The target, a CHAD domain-containing protein from Terriglobia: MHHIEWDEHAGAAANARRELPALVTEYFTHVRGLLAKDPPASKLHRVRLATKRLRYTLELFRPCYGPGLEKRMAELRQVQQLLGEVNDGVAGERLLMKAMKPSPQRARVRKFLEERAGQTARKFRKHWTEVFDAPGRERWWTGYLRREARKPGRAKA

The starting minibinder: MSRRRRSDSRSDREELREELKEELSDLFRAFKFLMKIRKDAGKDNDDIIDLAKELKKIAKKLLNKMDKLGGGNENFSEDAEKEIKKLLKKL

The site is a largely helical stretch of the target from E85 to T120, where hydrophobic L95, L96, M100, V109, F112 and L113 lie among charged residues such as D88, K98, R108 and R116. The binder meets it with its first two helices. All structures and effects described here come from computation, not experiment. Each design is compared with the parent sequence, the best one up to that point.

The first design combines F33->A, L34->I and I37->L in helix 1 with D47->E in helix 2. F33 lies against the target's G89, G92, L96 and L113, L34 against L96, and I37 against F112, L113 and R116, while D47 touches Q105 and pairs with R108. Given these edits, the model would expect greatly diminished binding. No reliable pose emerges. Losing the large ring at 33 may leave a cavity, though no edit is tested alone.

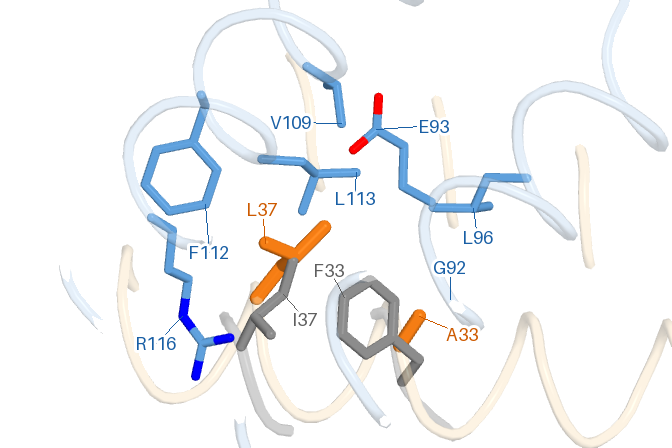
F33->A and I37->L near target L96, F112 and L113, with old side chains gray, new ones orange and target residues blue. These views use one predicted model apiece and draw its polar contacts as dashes; only those that persist from model to model count as bonds in the text.

The next design makes D26->F, I37->Q and L55->I. D26 touches the target's L95 and forms a salt bridge with K98, I37 meets F112, L113 and R116, and L55 rests on L96 and M100. All told, this variant is predicted to bind far more weakly. It cannot be placed with confidence, perhaps because it both removes a charge pair and puts a polar amide against hydrophobic residues.

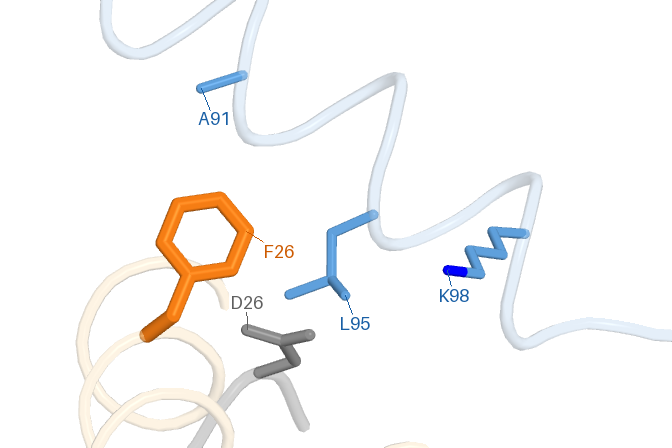
D26->F with target A91, L95 and K98.

M1->S changes the binder's first residue, which has no lasting contact with the target. There is reason to expect that it makes binding stronger. Serine makes no steady contact either, so the interface does not explain the gain. The edit joins the parent sequence.

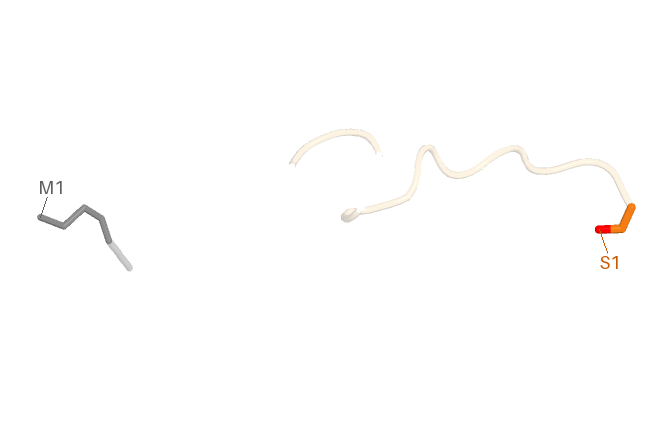
M1->S, with no target residue near enough to draw.

F33->L, L34->F, K36->M and I37->L all fall in helix 1. In the parent sequence, F33 covers target G89, G92 and L113, L34 touches L96, K36 pairs with D88, and I37 meets F112, L113 and R116. With these edits in place, predicted binding is much weaker. No dependable pose is found. Moving the aromatic bulk along by one residue while removing a salt bridge may spoil the fit.

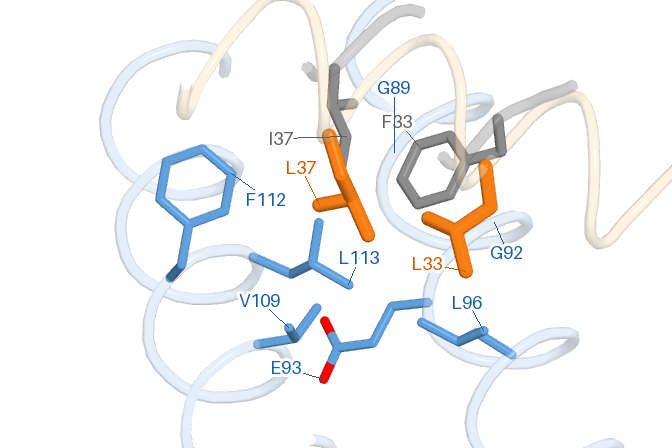
F33->L and I37->L with target G89, G92, L96, F112 and L113.

E54->D shortens a helix 2 side chain that lies against the target's M100. Edited this way, the binder is expected to bind less strongly. D54 still touches M100, but with one methylene fewer it probably offers less surface, and aspartate is less suited to a helix.

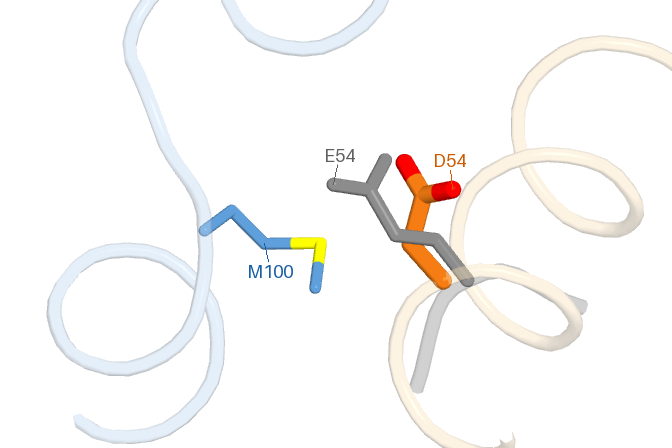
E54->D with target M100.

E54->L replaces the same neighbor of M100 with a hydrophobic residue. Given this edit, the model would expect sharply diminished binding. L54 reaches target A99 as well as M100, and the binder gains contacts with D88, L96 and Q105. However, R29 leaves L95, I37 leaves L113 and I48 leaves V109. The local gain seems to cost packing elsewhere, suggesting that glutamate's length and charge together suit this position.

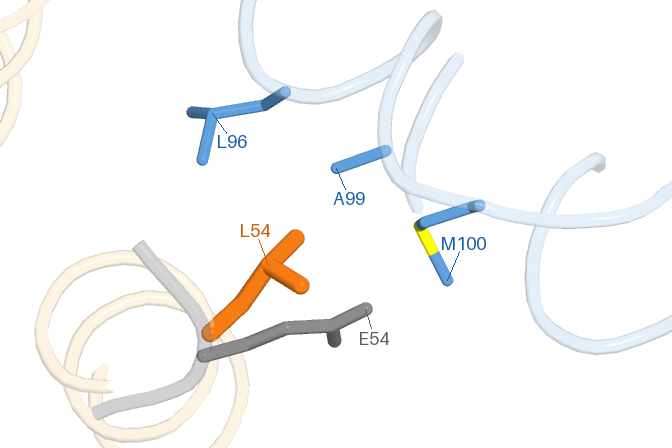
E54->L with target L96, A99 and M100.

E23->D, N45->H and D47->I come next. Neither E23 in helix 1 nor N45 in the loop holds a steady contact, while D47 touches target Q105 and pairs with R108. All told, the variant is predicted to bind more strongly, and it becomes the parent sequence. The pose shifts. D23 forms a salt bridge with K98, I47 lies against R108, V109 and F112, and H45 stays clear. Binder L27 gains L95 and R29 moves from L95 to pair with D88, while F33 loses G92 and L34 loses L96. Hydrophobic packing at 47 and the new charge pairs plausibly outweigh the losses, though the credit cannot be divided.

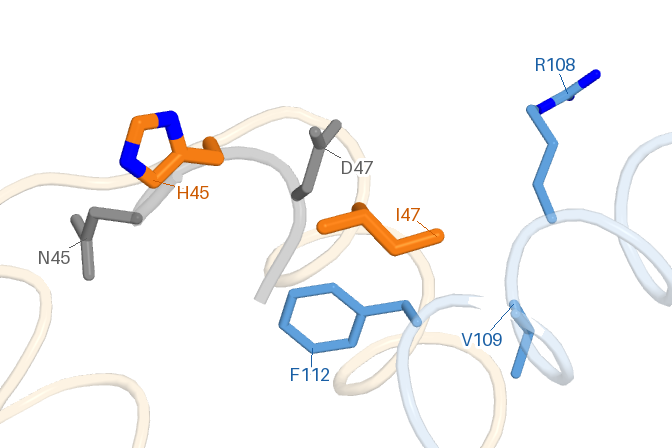
D47->I and N45->H with target R108, V109 and F112.

Another design makes R29->Y, I47->R and D50->N. R29 now touches target A91 and pairs with D88, I47 covers R108, V109 and F112, and D50 only grazes Q105. There is reason to expect that these edits make binding far weaker. The model settles on no pose. Tyrosine cannot replace the salt bridge, and arginine at 47 would probably be repelled by R108.

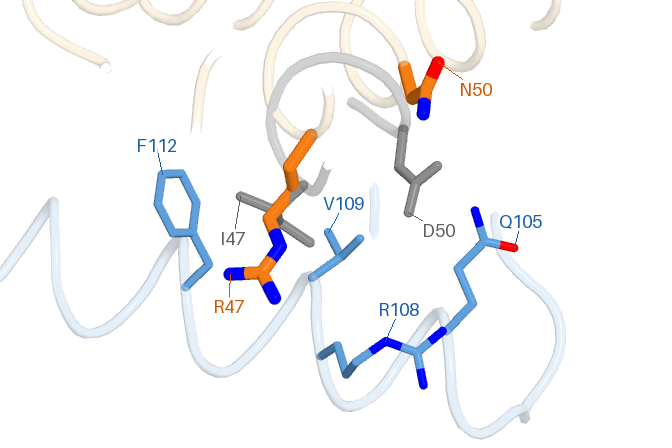
I47->R and D50->N with target Q105, R108, V109 and F112.

D23->F, R29->K, E54->V and L55->I span both helices. D23 and R29 pair with target K98 and D88 respectively, E54 touches L96 and M100, and L55 touches L96. With these edits in place, modelled binding is much weaker than for the parent sequence. The pose is unresolved. Likely costs include the lost acid at 23 and two adjacent beta-branched residues, which helices accommodate less readily.

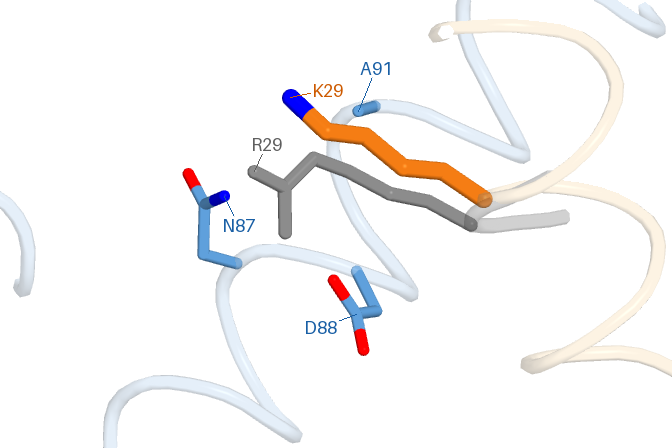
R29->K with target N87, D88 and A91.

R29->K is then combined with I37->L, L51->I and E81->K. R29 meets target D88 and A91, I37 meets F112 and R116, and L51 meets V109, F112 and L113, while E81 in helix 3 has no steady partner. So edited, the binder is expected to bind more strongly, and all four edits are carried forward. The new residues touch the same partners, although K29 lacks the salt bridge to D88. Binder K36 gains one with E85. That pair and a subtly better hydrophobic fit may explain the gain. R29->K and I37->L also occur in much poorer designs, a reminder that a group's result is no verdict on each member.

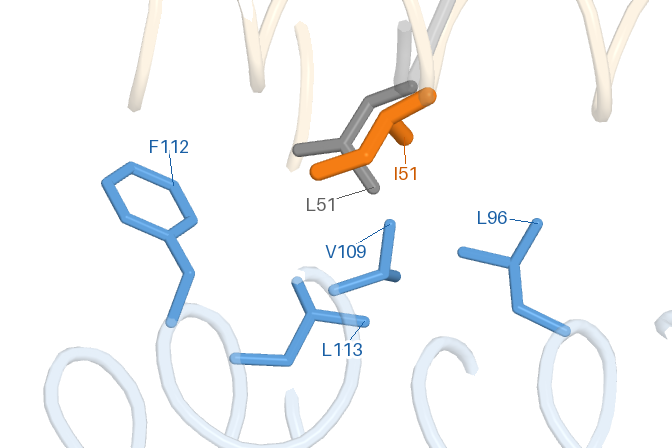
L51->I with target L96, V109, F112 and L113.

The following design makes K29->M, L37->M, I51->R and E54->R. K29 touches target D88 and A91, L37 touches F112 and R116, I51 sits among V109, F112 and L113, and E54 lies on M100. Given these edits, the model would expect severely diminished binding. No convincing complex forms. Arginine at 51 is a likely cause, since it would bury a charge in a hydrophobic patch.

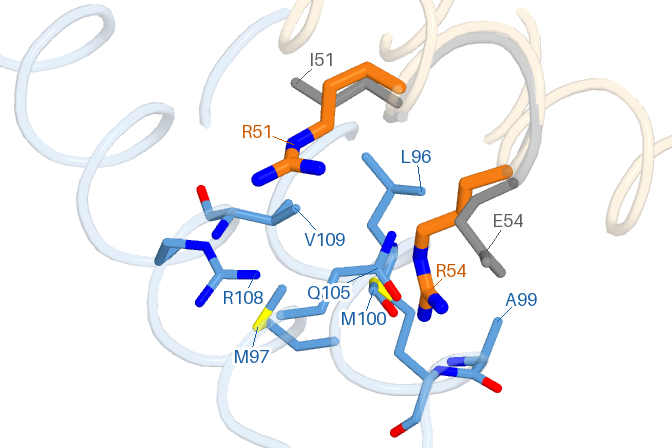
I51->R and E54->R with target L96, M100, R108 and V109.

F33->L, L37->N and I47->V each reduce a side chain's size. F33 spans target D88, G89, L113 and R116, L37 meets F112 and R116, and I47 meets R108, V109 and F112. All told, this variant is predicted to bind more weakly. N37 and V47 keep their partners, and N37 adds a hydrogen bond to R116, but L33 reaches only G89. Binder I51 trades L113 for L96, and K36 stops packing against E85. The hydrogen bond apparently cannot repay the lost packing.

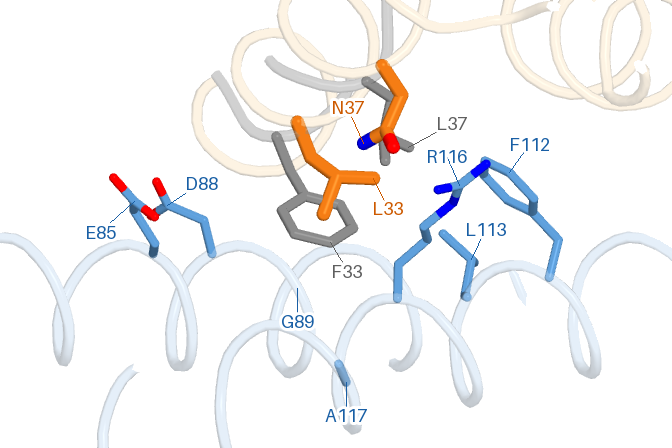
F33->L and L37->N with target G89, F112, L113 and R116.

E78->K reverses a charge in helix 3, at a residue with no steady target contact. There is reason to expect that it makes binding neither stronger nor weaker. K78 also stays clear of the target, which probably explains the indifference, although binder H45 now touches F112. The parent sequence is retained.

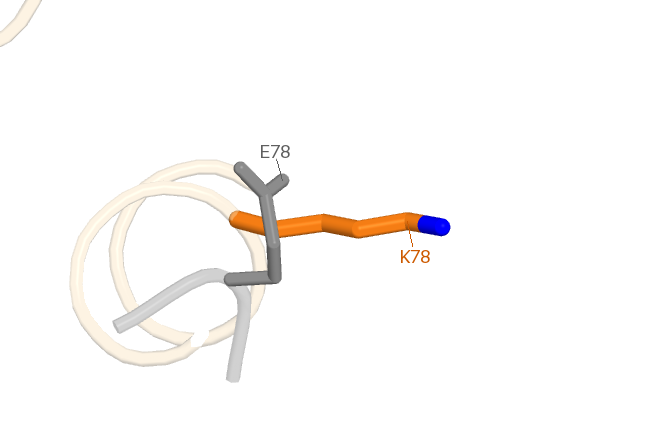
E78->K, with no target residue within drawing range.

K32->Q, I47->L and I48->L follow. K32 pairs with target D88, I47 covers R108, V109 and F112, and I48 touches F112. With these edits in place, predicted binding is about the same, and the parent sequence stands. Q32 only brushes D88, both leucines touch just F112, and binder H45 joins them there. The salt bridge at 32 may be dispensable, or contacts around F112 may compensate.

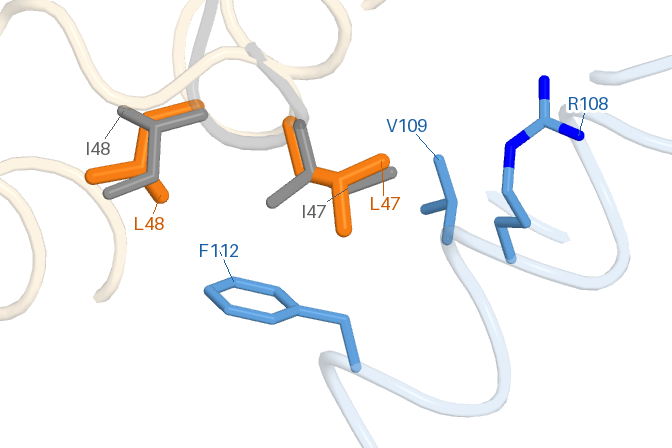
I47->L and I48->L with target R108, V109 and F112.

K32->N, H45->D and E54->F alter the partner of target D88, a loop residue without steady contacts, and the neighbor of M100, respectively. With these changes, the binder is expected to bind less strongly. N32 hardly reaches D88, D45 makes no lasting contact, and F54 touches Q105 as well as M100. Since losing lysine at 32 is tolerated in the previous design, suspicion falls on the loss of glutamate at 54, though it is not isolated.

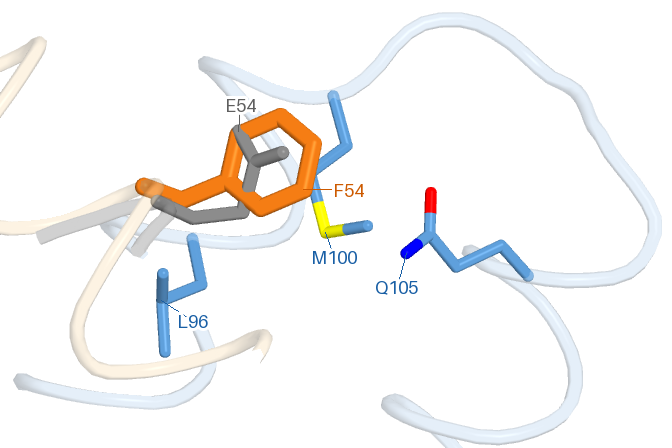
E54->F with target L96, M100 and Q105.

E54->D is tried again on the current parent sequence, where E54 still lies against target M100. Given this edit, the model would expect diminished binding. D54 keeps the contact, as before, suggesting that charge without glutamate's length is insufficient.

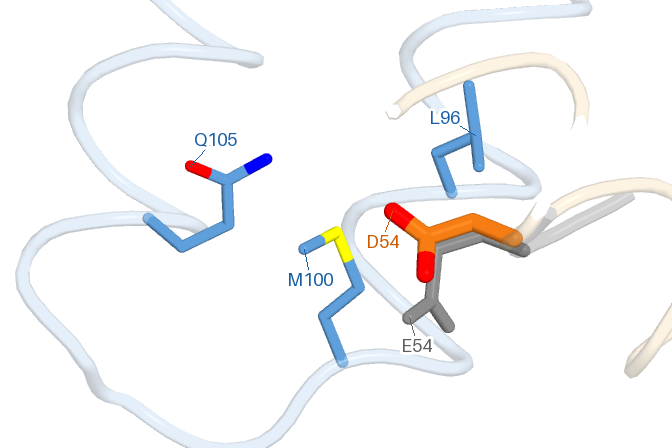
E54->D with target L96, M100 and Q105.

The best design overall carries M1->S, E23->D, R29->K, I37->L, N45->H, D47->I, L51->I and E81->K. It is predicted to bind far more strongly than the starting minibinder, with a confidently modelled interface.

Its sequence: SSRRRRSDSRSDREELREELKEDLSDLFKAFKFLMKLRKDAGKDHDIIIDIAKELKKIAKKLLNKMDKLGGGNENFSEDAKKEIKKLLKKL

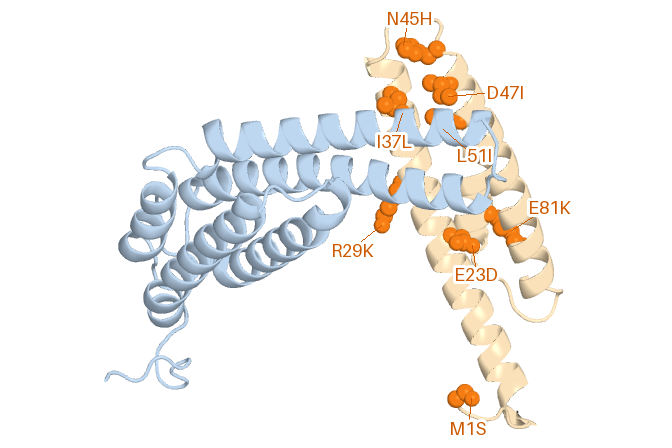
The whole final complex, with the target pale blue, the binder pale orange and side chains that differ from the start as orange spheres.

Against this target, the predictions favor a hydrophobic center bordered by complementary charges. Binder F33 supplies a large ring across target D88, G89, L113 and R116. Leucine or isoleucine at binder positions 37, 47, 48 and 51 covers the patch around V109, F112 and L113, while L27, L55 and I58 cover L95, L96 and A99. At the borders, binder D23 and D26 pair with K98 and R94, and K32 and K36 with D88 and E85, though the pair at 32 appears negotiable. Beside M100, glutamate at 54 is favored over every replacement tried.

The predictions discourage shorter or hydrophobic residues at 54. On the less direct evidence of grouped edits, they also discourage shrinking F33, placing polar residues at 37 or arginine at 47 or 51, and exchanging the acids at 23 and 26 for aromatic rings.